The starting design was a 113-residue nanobody that sat across the helices and an adjoining loop of its target, the mannitol repressor.

Target sequence: MKELDEFIEANPHLKDFFPFLELLNKESHRGQVLISSSYLEEQLGQMLQAFFLKSPKAKKLVEGGYAPLQSFSARITTCFLLGLISEDERHDLDLIRDVRNEFAHKIHTTFETQCIASRCEQLKHQAFAEKDEVKMPAFAQFSTAATSLILHLVNRPHYVGKRRCEFQNWKY

Starting nanobody: EVQLVESGGGVVQPGGSLRLSCVASRIIVGLRNMAWYRQTPGNQRDWLATIALNGYTYYADSVKGRFTVSRDNAKNTVYLQMNSLRPEDTALYYCRDKDHDYWGQGTLVTVSS

Here is the predicted structure of the unmutated complex.
Amino acid sequence: MKELDEFIEANPHLKDFFPFLELLNKESHRGQVLISSSYLEEQLGQMLQAFFLKSPKAKKLVEGGYAPLQSFSARITTCFLLGLISEDERHDLDLIRDVRNEFAHKIHTTFETQCIASRCEQLKHQAFAEKDEVKMPAFAQFSTAATSLILHLVNRPHYVGKRRCEFQNWKY
Amino acid sequence: EVQLVESGGGVVQPGGSLRLSCVASRIIVGLRNMAWYRQTPGNQRDWLATIALNGYTYYADSVKGRFTVSRDNAKNTVYLQMNSLRPEDTALYYCRDKDHDYWGQGTLVTVSS
Repeated sequence: MKELDEFIEANPHLKDFFPFLELLNKESHRGQVLISSSYLEEQLGQMLQAFFLKSPKAKKLVEGGYAPLQSFSARITTCFLLGLISEDERHDLDLIRDVRNEFAHKIHTTFETQCIASRCEQLKHQAFAEKDEVKMPAFAQFSTAATSLILHLVNRPHYVGKRRCEFQNWKY
Repeated sequence: EVQLVESGGGVVQPGGSLRLSCVASRIIVGLRNMAWYRQTPGNQRDWLATIALNGYTYYADSVKGRFTVSRDNAKNTVYLQMNSLRPEDTALYYCRDKDHDYWGQGTLVTVSS
């Protein structure tokens, strides 16, 4: 339709979003957790590299086996402290990381696992049930919040790059 | 600024089917949590079905198995397929963007012999 075409034209980074979501939704619950969290982790890394001074040192700091900012946790904290993500975004990214860690390290983890369900209820970027509505199951709470954050962050490196850190001429 | 326009309502016999459409402007339905509600005179609006941002669908017990919510992102439209209609399904049906609390004007469904 014309309105969707105009929106995609203005936001070309979203061109592949709907095909990506379709493919993601075909994965197992574990697959969806791992894929969506990996996407978010990558975007945070791109945001950091878009913010840091243009230097090979920026990539070396963020990527690689011993890079100080290679972990999801380090990227979340650093992006938050630099003001590149909001408090609500940080809150949900921390929860998503915790859910990812459980699914990655424990073969029996499901969305019925109590610690998983509890974390999913705390997600701020979900469709909250109103009075008399059926509450979404935990996997839908997770997937909705992860999808929302993907939308928030898909173009964030571009906007961060417009405000890249600059060398200062320190006279003292 | 946002407009949601419902259509497809009408008069149908018990056991019949109708498909409601909700065409949106100024928002993209595939990027929103969208829902269907209905209202009878003198009552509050009742939630029926939601299609979440990620595409997950879920339903009120009263319509589960009979109603199906879906969307067509290319047409920027949300649908409600209503099967096995009963007289108690007679109501004004509304589409809603749950993220920003936008509502349509409604489309009337009457189920009668």

All structures here were computed rather than measured, as was every verdict on whether a change strengthened, weakened or preserved binding. Numbering is sequential along each chain and follows no antibody scheme.

In CDR1, I28 lay against target E3, L4 and F7, while L31 met a hydrophobic patch of target F7, F17, F18 and L151. In CDR2, L53, N54, Y56 and Y58 covered the target from M136 to S148. The target's acidic loop was held by CDR3 and the framework: binder R96 formed a salt bridge with E130, and binder K98, Y37 and W47 converged on E133. Each round modified the best design so far, the incumbent.

## Round 1: L53T

Binder L53, in CDR2, rested on target T147 and S148. With L53T, the binder was predicted to hold the target less firmly, so leucine stayed.

Threonine kept only T147, and the binder also lost its contacts with target M1 and E3. A shorter, more polar side chain probably covered this helix face less well.

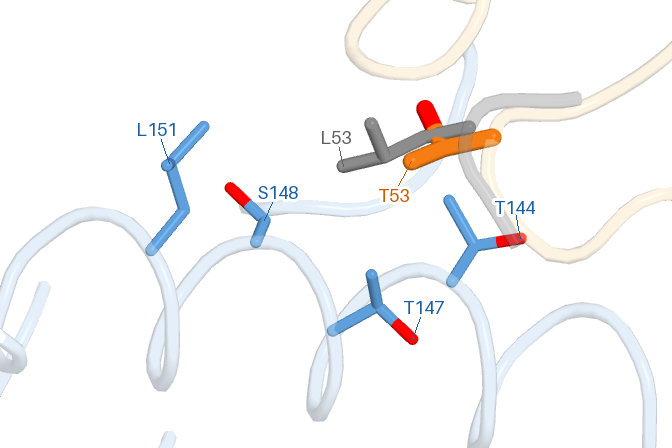
L53T beside target T144, T147, S148 and L151, with the old side chain gray, the new one orange and target residues blue. Dashes in these pictures mark polar contacts in a single prediction; the discussion ignores those that don't recur across predictions.

## Round 2: L53Y

The same leucine, lying on target T147 and S148, was next changed to tyrosine. The L53Y substitution compromised predicted affinity and was dropped.

Tyrosine retained both contacts and added hydrogen bonding to the target backbone at T144 and S148, while binder W47 gained a hydrogen bond to target E133. These gains do not explain the loss, though fitting a bulky ring against the helix may have carried a cost.

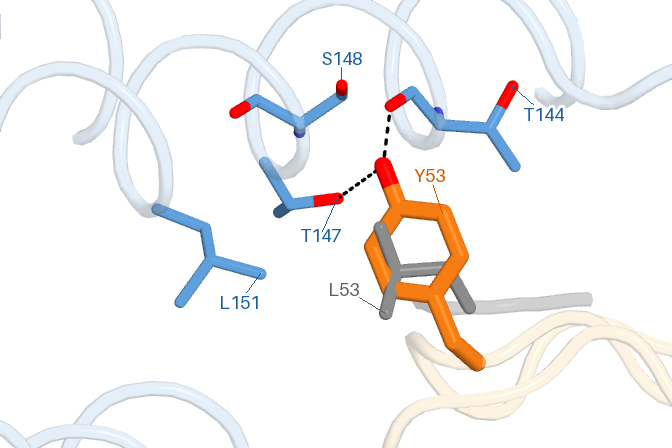
L53Y with target T144, T147, S148 and L151.

## Round 3: N33D

Binder N33, in CDR1, touched target A127. With N33D, the binder was expected to bind less avidly, and the incumbent stood.

Aspartate still touched A127, but the hydrogen bond from binder Y37 to target E133 disappeared. Since the shape hardly changed, the likely problem was a negative charge near a loop already carrying E130, D132 and E133.

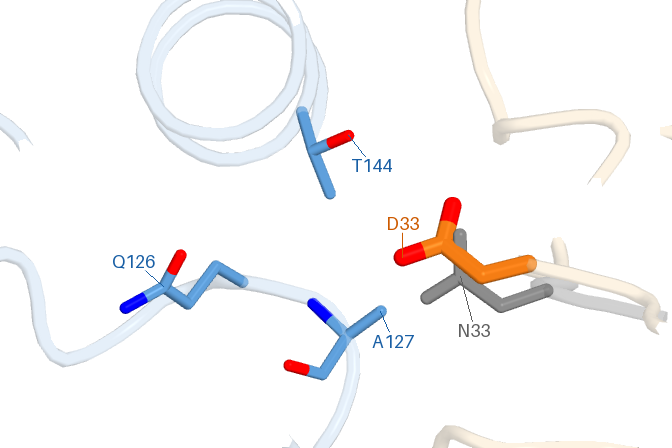
N33D with target Q126, A127 and T144.

## Round 4: R26E and L31E

Two CDR1 residues became glutamate: R26, which had a backbone hydrogen bond with target E3, and L31, which sat among target F7, F17, F18 and L151. Together they had a roughly neutral influence on modelled binding and were not carried forward.

E26 made no lasting contact. E31 left the phenylalanines, hydrogen-bonded to target H13 and lay against L14 and L151, while binder I28 traded target E3 and L4 for N11 and L14. The new contacts may have offset the lost ones, but neither substitution was tested alone.

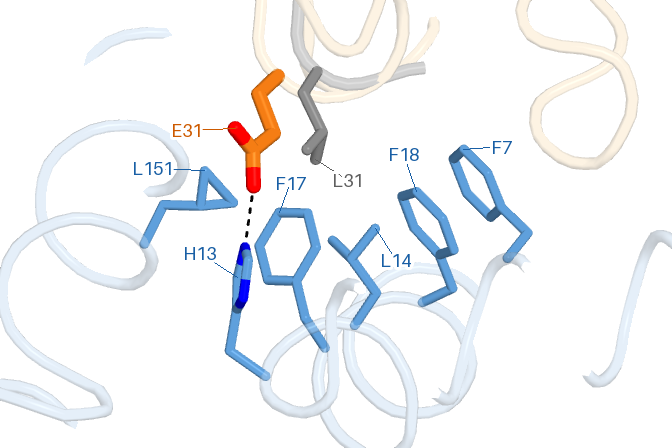
L31E with target F7, H13, L14, F17, F18 and L151.

## Round 5: A52H

Binder A52, in CDR2, only grazed target M136 and T144. With A52H, the modelled binder held the target less firmly, so alanine remained.

Histidine made fuller contact with M136, and binder Y37 lost its hydrogen bond to target E133 while settling against E130. The ring was perhaps too large to fit without disturbing the neighbouring interface.

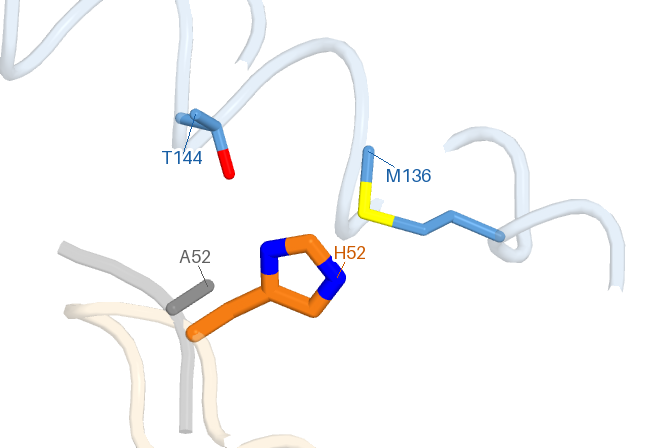
A52H with target M136 and T144.

## Round 6: Y59L

Binder Y59, in CDR2, made only glancing contact with target V134. The Y59L substitution left predicted affinity about the same, and the incumbent was kept.

Leucine had no persistent partner. Nearby, binder T50 and Y58 picked up target F128, and binder Y56 exchanged its contact with target A140 for a hydrogen bond to Q32. Position 59 itself seemed to contribute little.

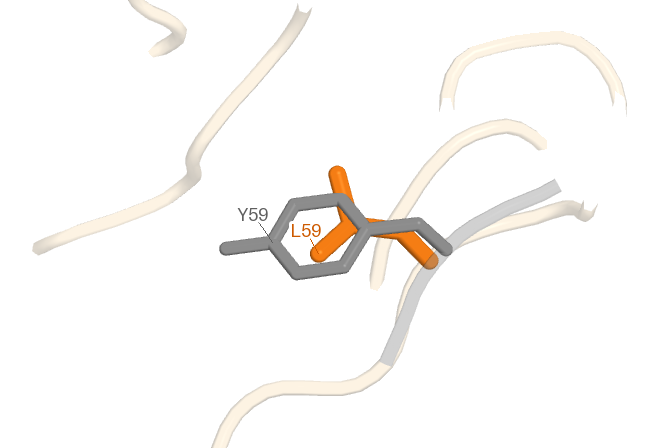
Y59L, with no target residue close enough to be drawn.

## Round 7: V29L

Binder V29, in CDR1, had no stable contact with the target. With V29L, the binder was expected to bind more avidly, and this became the incumbent.

Leucine made no stable contact either, and three interactions vanished: binder I28 with target E3, Y37 with target E133, and the packing of N54 against target S143. The contacts do not account for the gain. An effect on the shape of CDR1 is one possibility.

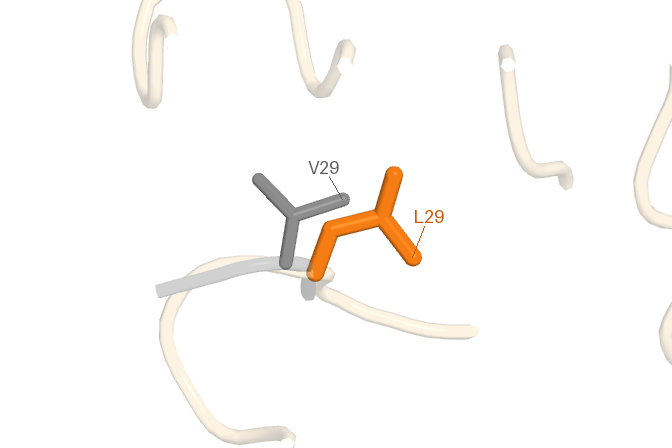
V29L, with no target residue near enough to show.

## Round 8: L53D

In the new incumbent, binder L53 lay against target T147 and L151. Placing aspartate there strongly disfavored predicted binding, and L53D was discarded.

The complex could no longer be modelled with confidence, so there were no new contacts to interpret. Burying a carboxylate against a largely nonpolar surface is usually costly. Together with threonine and tyrosine, this suggested a site suited to a medium-sized aliphatic side chain.

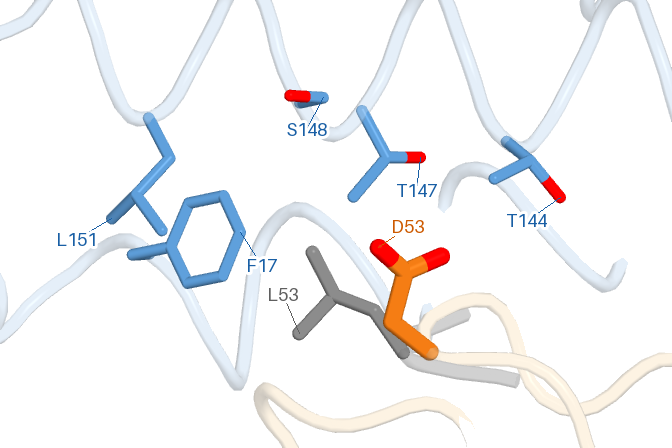
L53D with target F17, T144, T147, S148 and L151.

## Round 9: G30Y

Binder G30, in CDR1, just brushed target F18. With G30Y, the binder held the target less firmly in the prediction, and glycine stayed.

Tyrosine did settle against F18, but neighbouring binder L31 lost target F17. The ring may have displaced a more useful contact, or the loop may have needed glycine's backbone freedom.

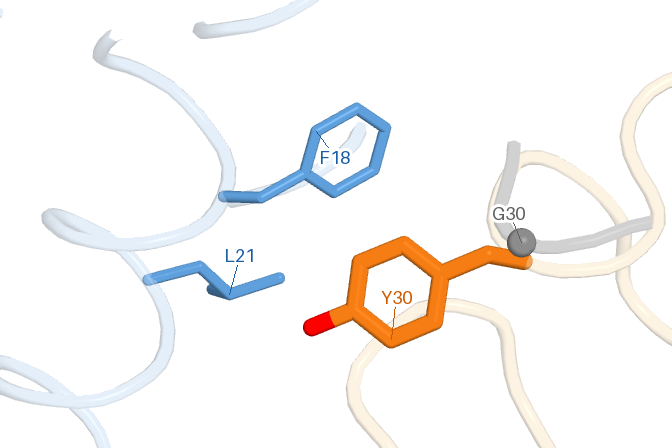
G30Y with target F18 and L21.

## Round 10: A52P

Binder A52 by now rested on target T144. The A52P substitution largely spared computed affinity but did not displace the incumbent.

Proline touched target A127 as well as T144. Elsewhere the binder gained contacts with target F17, F128 and M136, while N54 lost its packing against target T144 and Y56 lost target A140. Set beside histidine, this suggested that position 52 had room for compact residues.

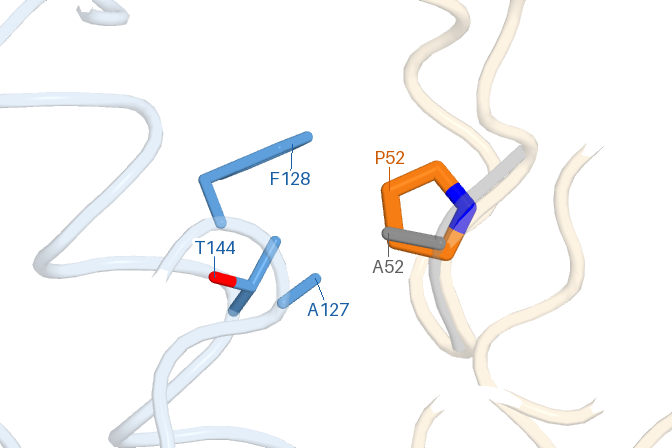
A52P with target A127, F128 and T144.

## Round 11: L31R and Y58W

Binder L31 occupied the patch of target F7, F17, F18 and L151, while binder Y58 hydrogen-bonded to target E133 and touched V134 and M136. With L31R and Y58W, the binder was expected to bind less avidly, and neither was kept.

Arginine retained only F7 and L151, tryptophan retained only M136, and binder L53 lost target L151. Both sites gave up interactions, so either substitution could have been responsible.

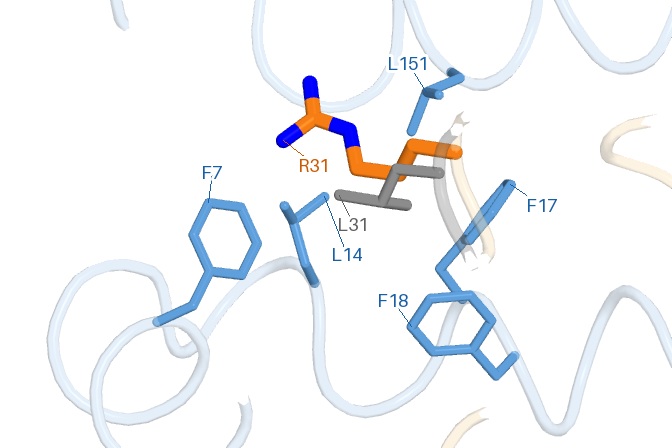
L31R with target F7, L14, F17, F18 and L151.

## Round 12: Y56E

Binder Y56, in CDR2, lay across target M136 and A140. Y56E heavily disfavored modelled binding, so tyrosine was retained.

No reliable pose emerged. The likely explanation is that glutamate removed a broad aromatic surface and put a charge against nonpolar side chains, not far from the acidic loop.

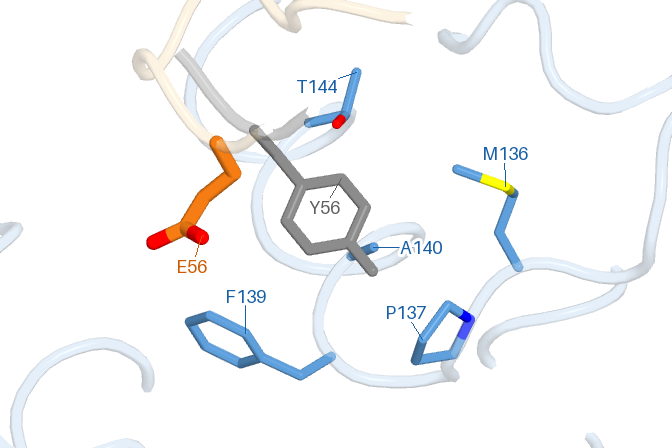
Y56E with target M136, P137, F139, A140 and T144.

## Round 13: Y58K and Y59E

Binder Y58 contacted target E133, V134 and M136, whereas Y59 only skimmed V134. With Y58K and Y59E, the binder was predicted to hold the target about as firmly, leaving the incumbent in place.

Lysine lay along target F128, V134 and M136 without the hydrogen bond to E133, and glutamate found no steady partner. Lysine's hydrocarbon stem plausibly stood in for the ring. At least in this pairing, neither tyrosine appeared essential.

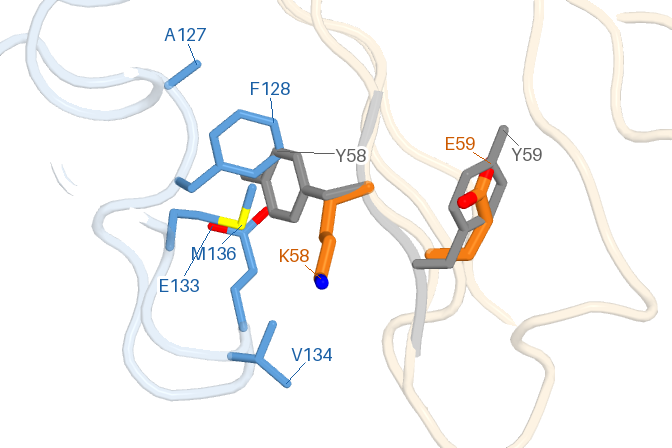
Y58K and Y59E with target A127, F128, E133, V134 and M136.

## Round 14: R26G

Binder R26 at this stage scarcely reached target E3. The R26G substitution boosted predicted affinity and joined V29L in the incumbent.

Glycine made no lasting contact, and nothing was gained or lost elsewhere, so the contacts offer no explanation. Added flexibility at the start of CDR1 may have let the loop sit with less strain.

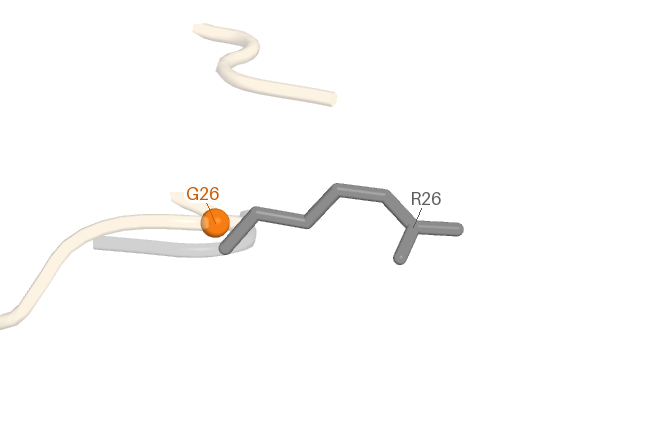
R26G, with the old binder laid onto the new pose and no target residue close enough to be drawn.

## Round 15: R32G and Y58A

Binder R32, in CDR1, had no stable target contact, and Y58 now lay against target F128, M136 and A140. With R32G and Y58A, the binder was expected to bind far more avidly, and both entered the incumbent.

The pose shifted. G32 grazed target L151, and A58 touched target F128 and V134. In CDR1, I27 took over target F7 from I28, L29 reached target L14 and F17, and L31 let go of target L151. Removing two large side chains may have allowed a better seating, although the credit cannot be divided between them.

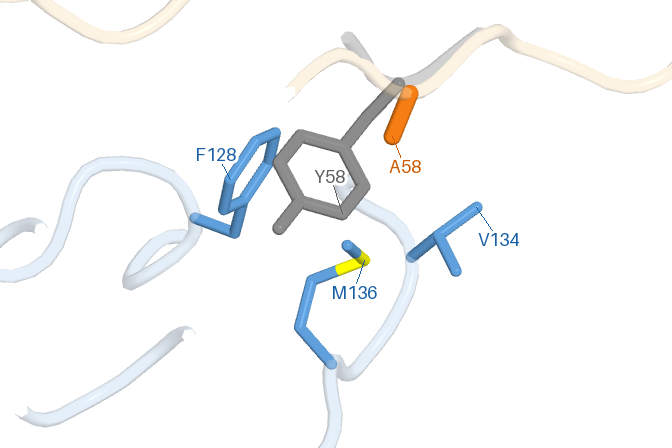
Y58A with target F128, V134 and M136, the old binder laid onto the new pose.

## Round 16: L29V

Binder L29, now nestled against target L14 and F17, was returned to valine. L29V disfavored computed binding, so leucine stayed.

Valine held neither partner. Binder I27 lost target F7, I28 returned to target L4 and F7, and G26 formed a backbone hydrogen bond with target E3, resembling the starting arrangement. Contacts with target H125 and D132 also went. Leucine's reach probably helped anchor this pose, but its advantage in round 7, without direct contact, suggested a role in loop shape too.

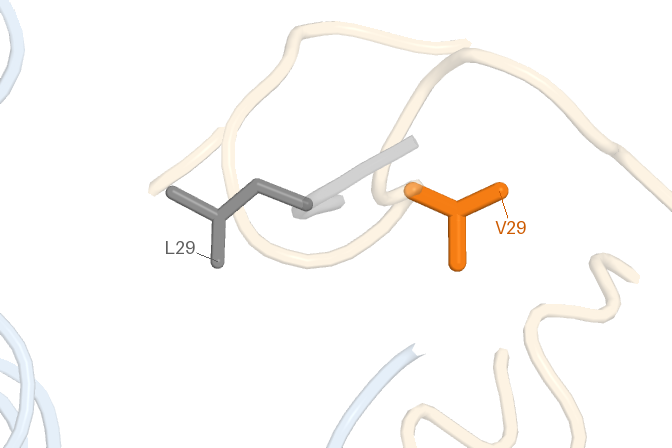
L29V, with the old binder laid onto the new pose and no target residue near enough to show.

## The resulting design and what the target favored

The best design was that of round 15, carrying R26G, V29L, R32G and Y58A. It was predicted to bind far better than the start, with a confidently modelled interface.

Final nanobody: EVQLVESGGGVVQPGGSLRLSCVASGIILGLGNMAWYRQTPGNQRDWLATIALNGYTAYADSVKGRFTVSRDNAKNTVYLQMNSLRPEDTALYYCRDKDHDYWGQGTLVTVSS

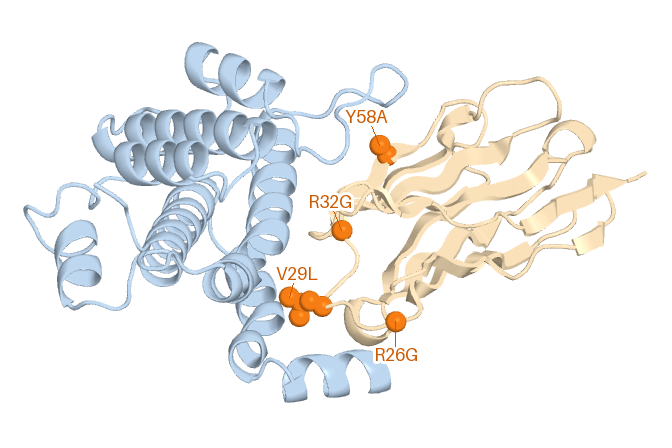
The whole final complex, with the target pale blue, the binder pale orange and side chains that differ from the start as orange spheres.

The predictions favored hydrophobic coverage of the target's helices. Binder I27 and L29 supplied aliphatic side chains for target F7, L14 and F17. Leucine was the best residue tried at binder position 53, finally meeting target L21, T147 and L151, and aromatic Y56 spanned target F128, M136, A140 and T144.

Around the acidic loop, the favored design kept positive and hydrogen-bonding partners. Binder R96 and K98 formed salt bridges with target E130 and E133, supported by Y37, W47 and T50, though none of these five was varied. Neutral N33, which hydrogen-bonded to the backbone of target H125, was preferred to aspartate.

Elsewhere the predictions favored small residues: glycine at binder position 26, a compact side chain at 52, and glycine at 32 paired with alanine at 58. They argued against acidic residues at 33, 53 and 56, bulky aromatic rings at 30, 52 and 53, and shortening either L29 or L53.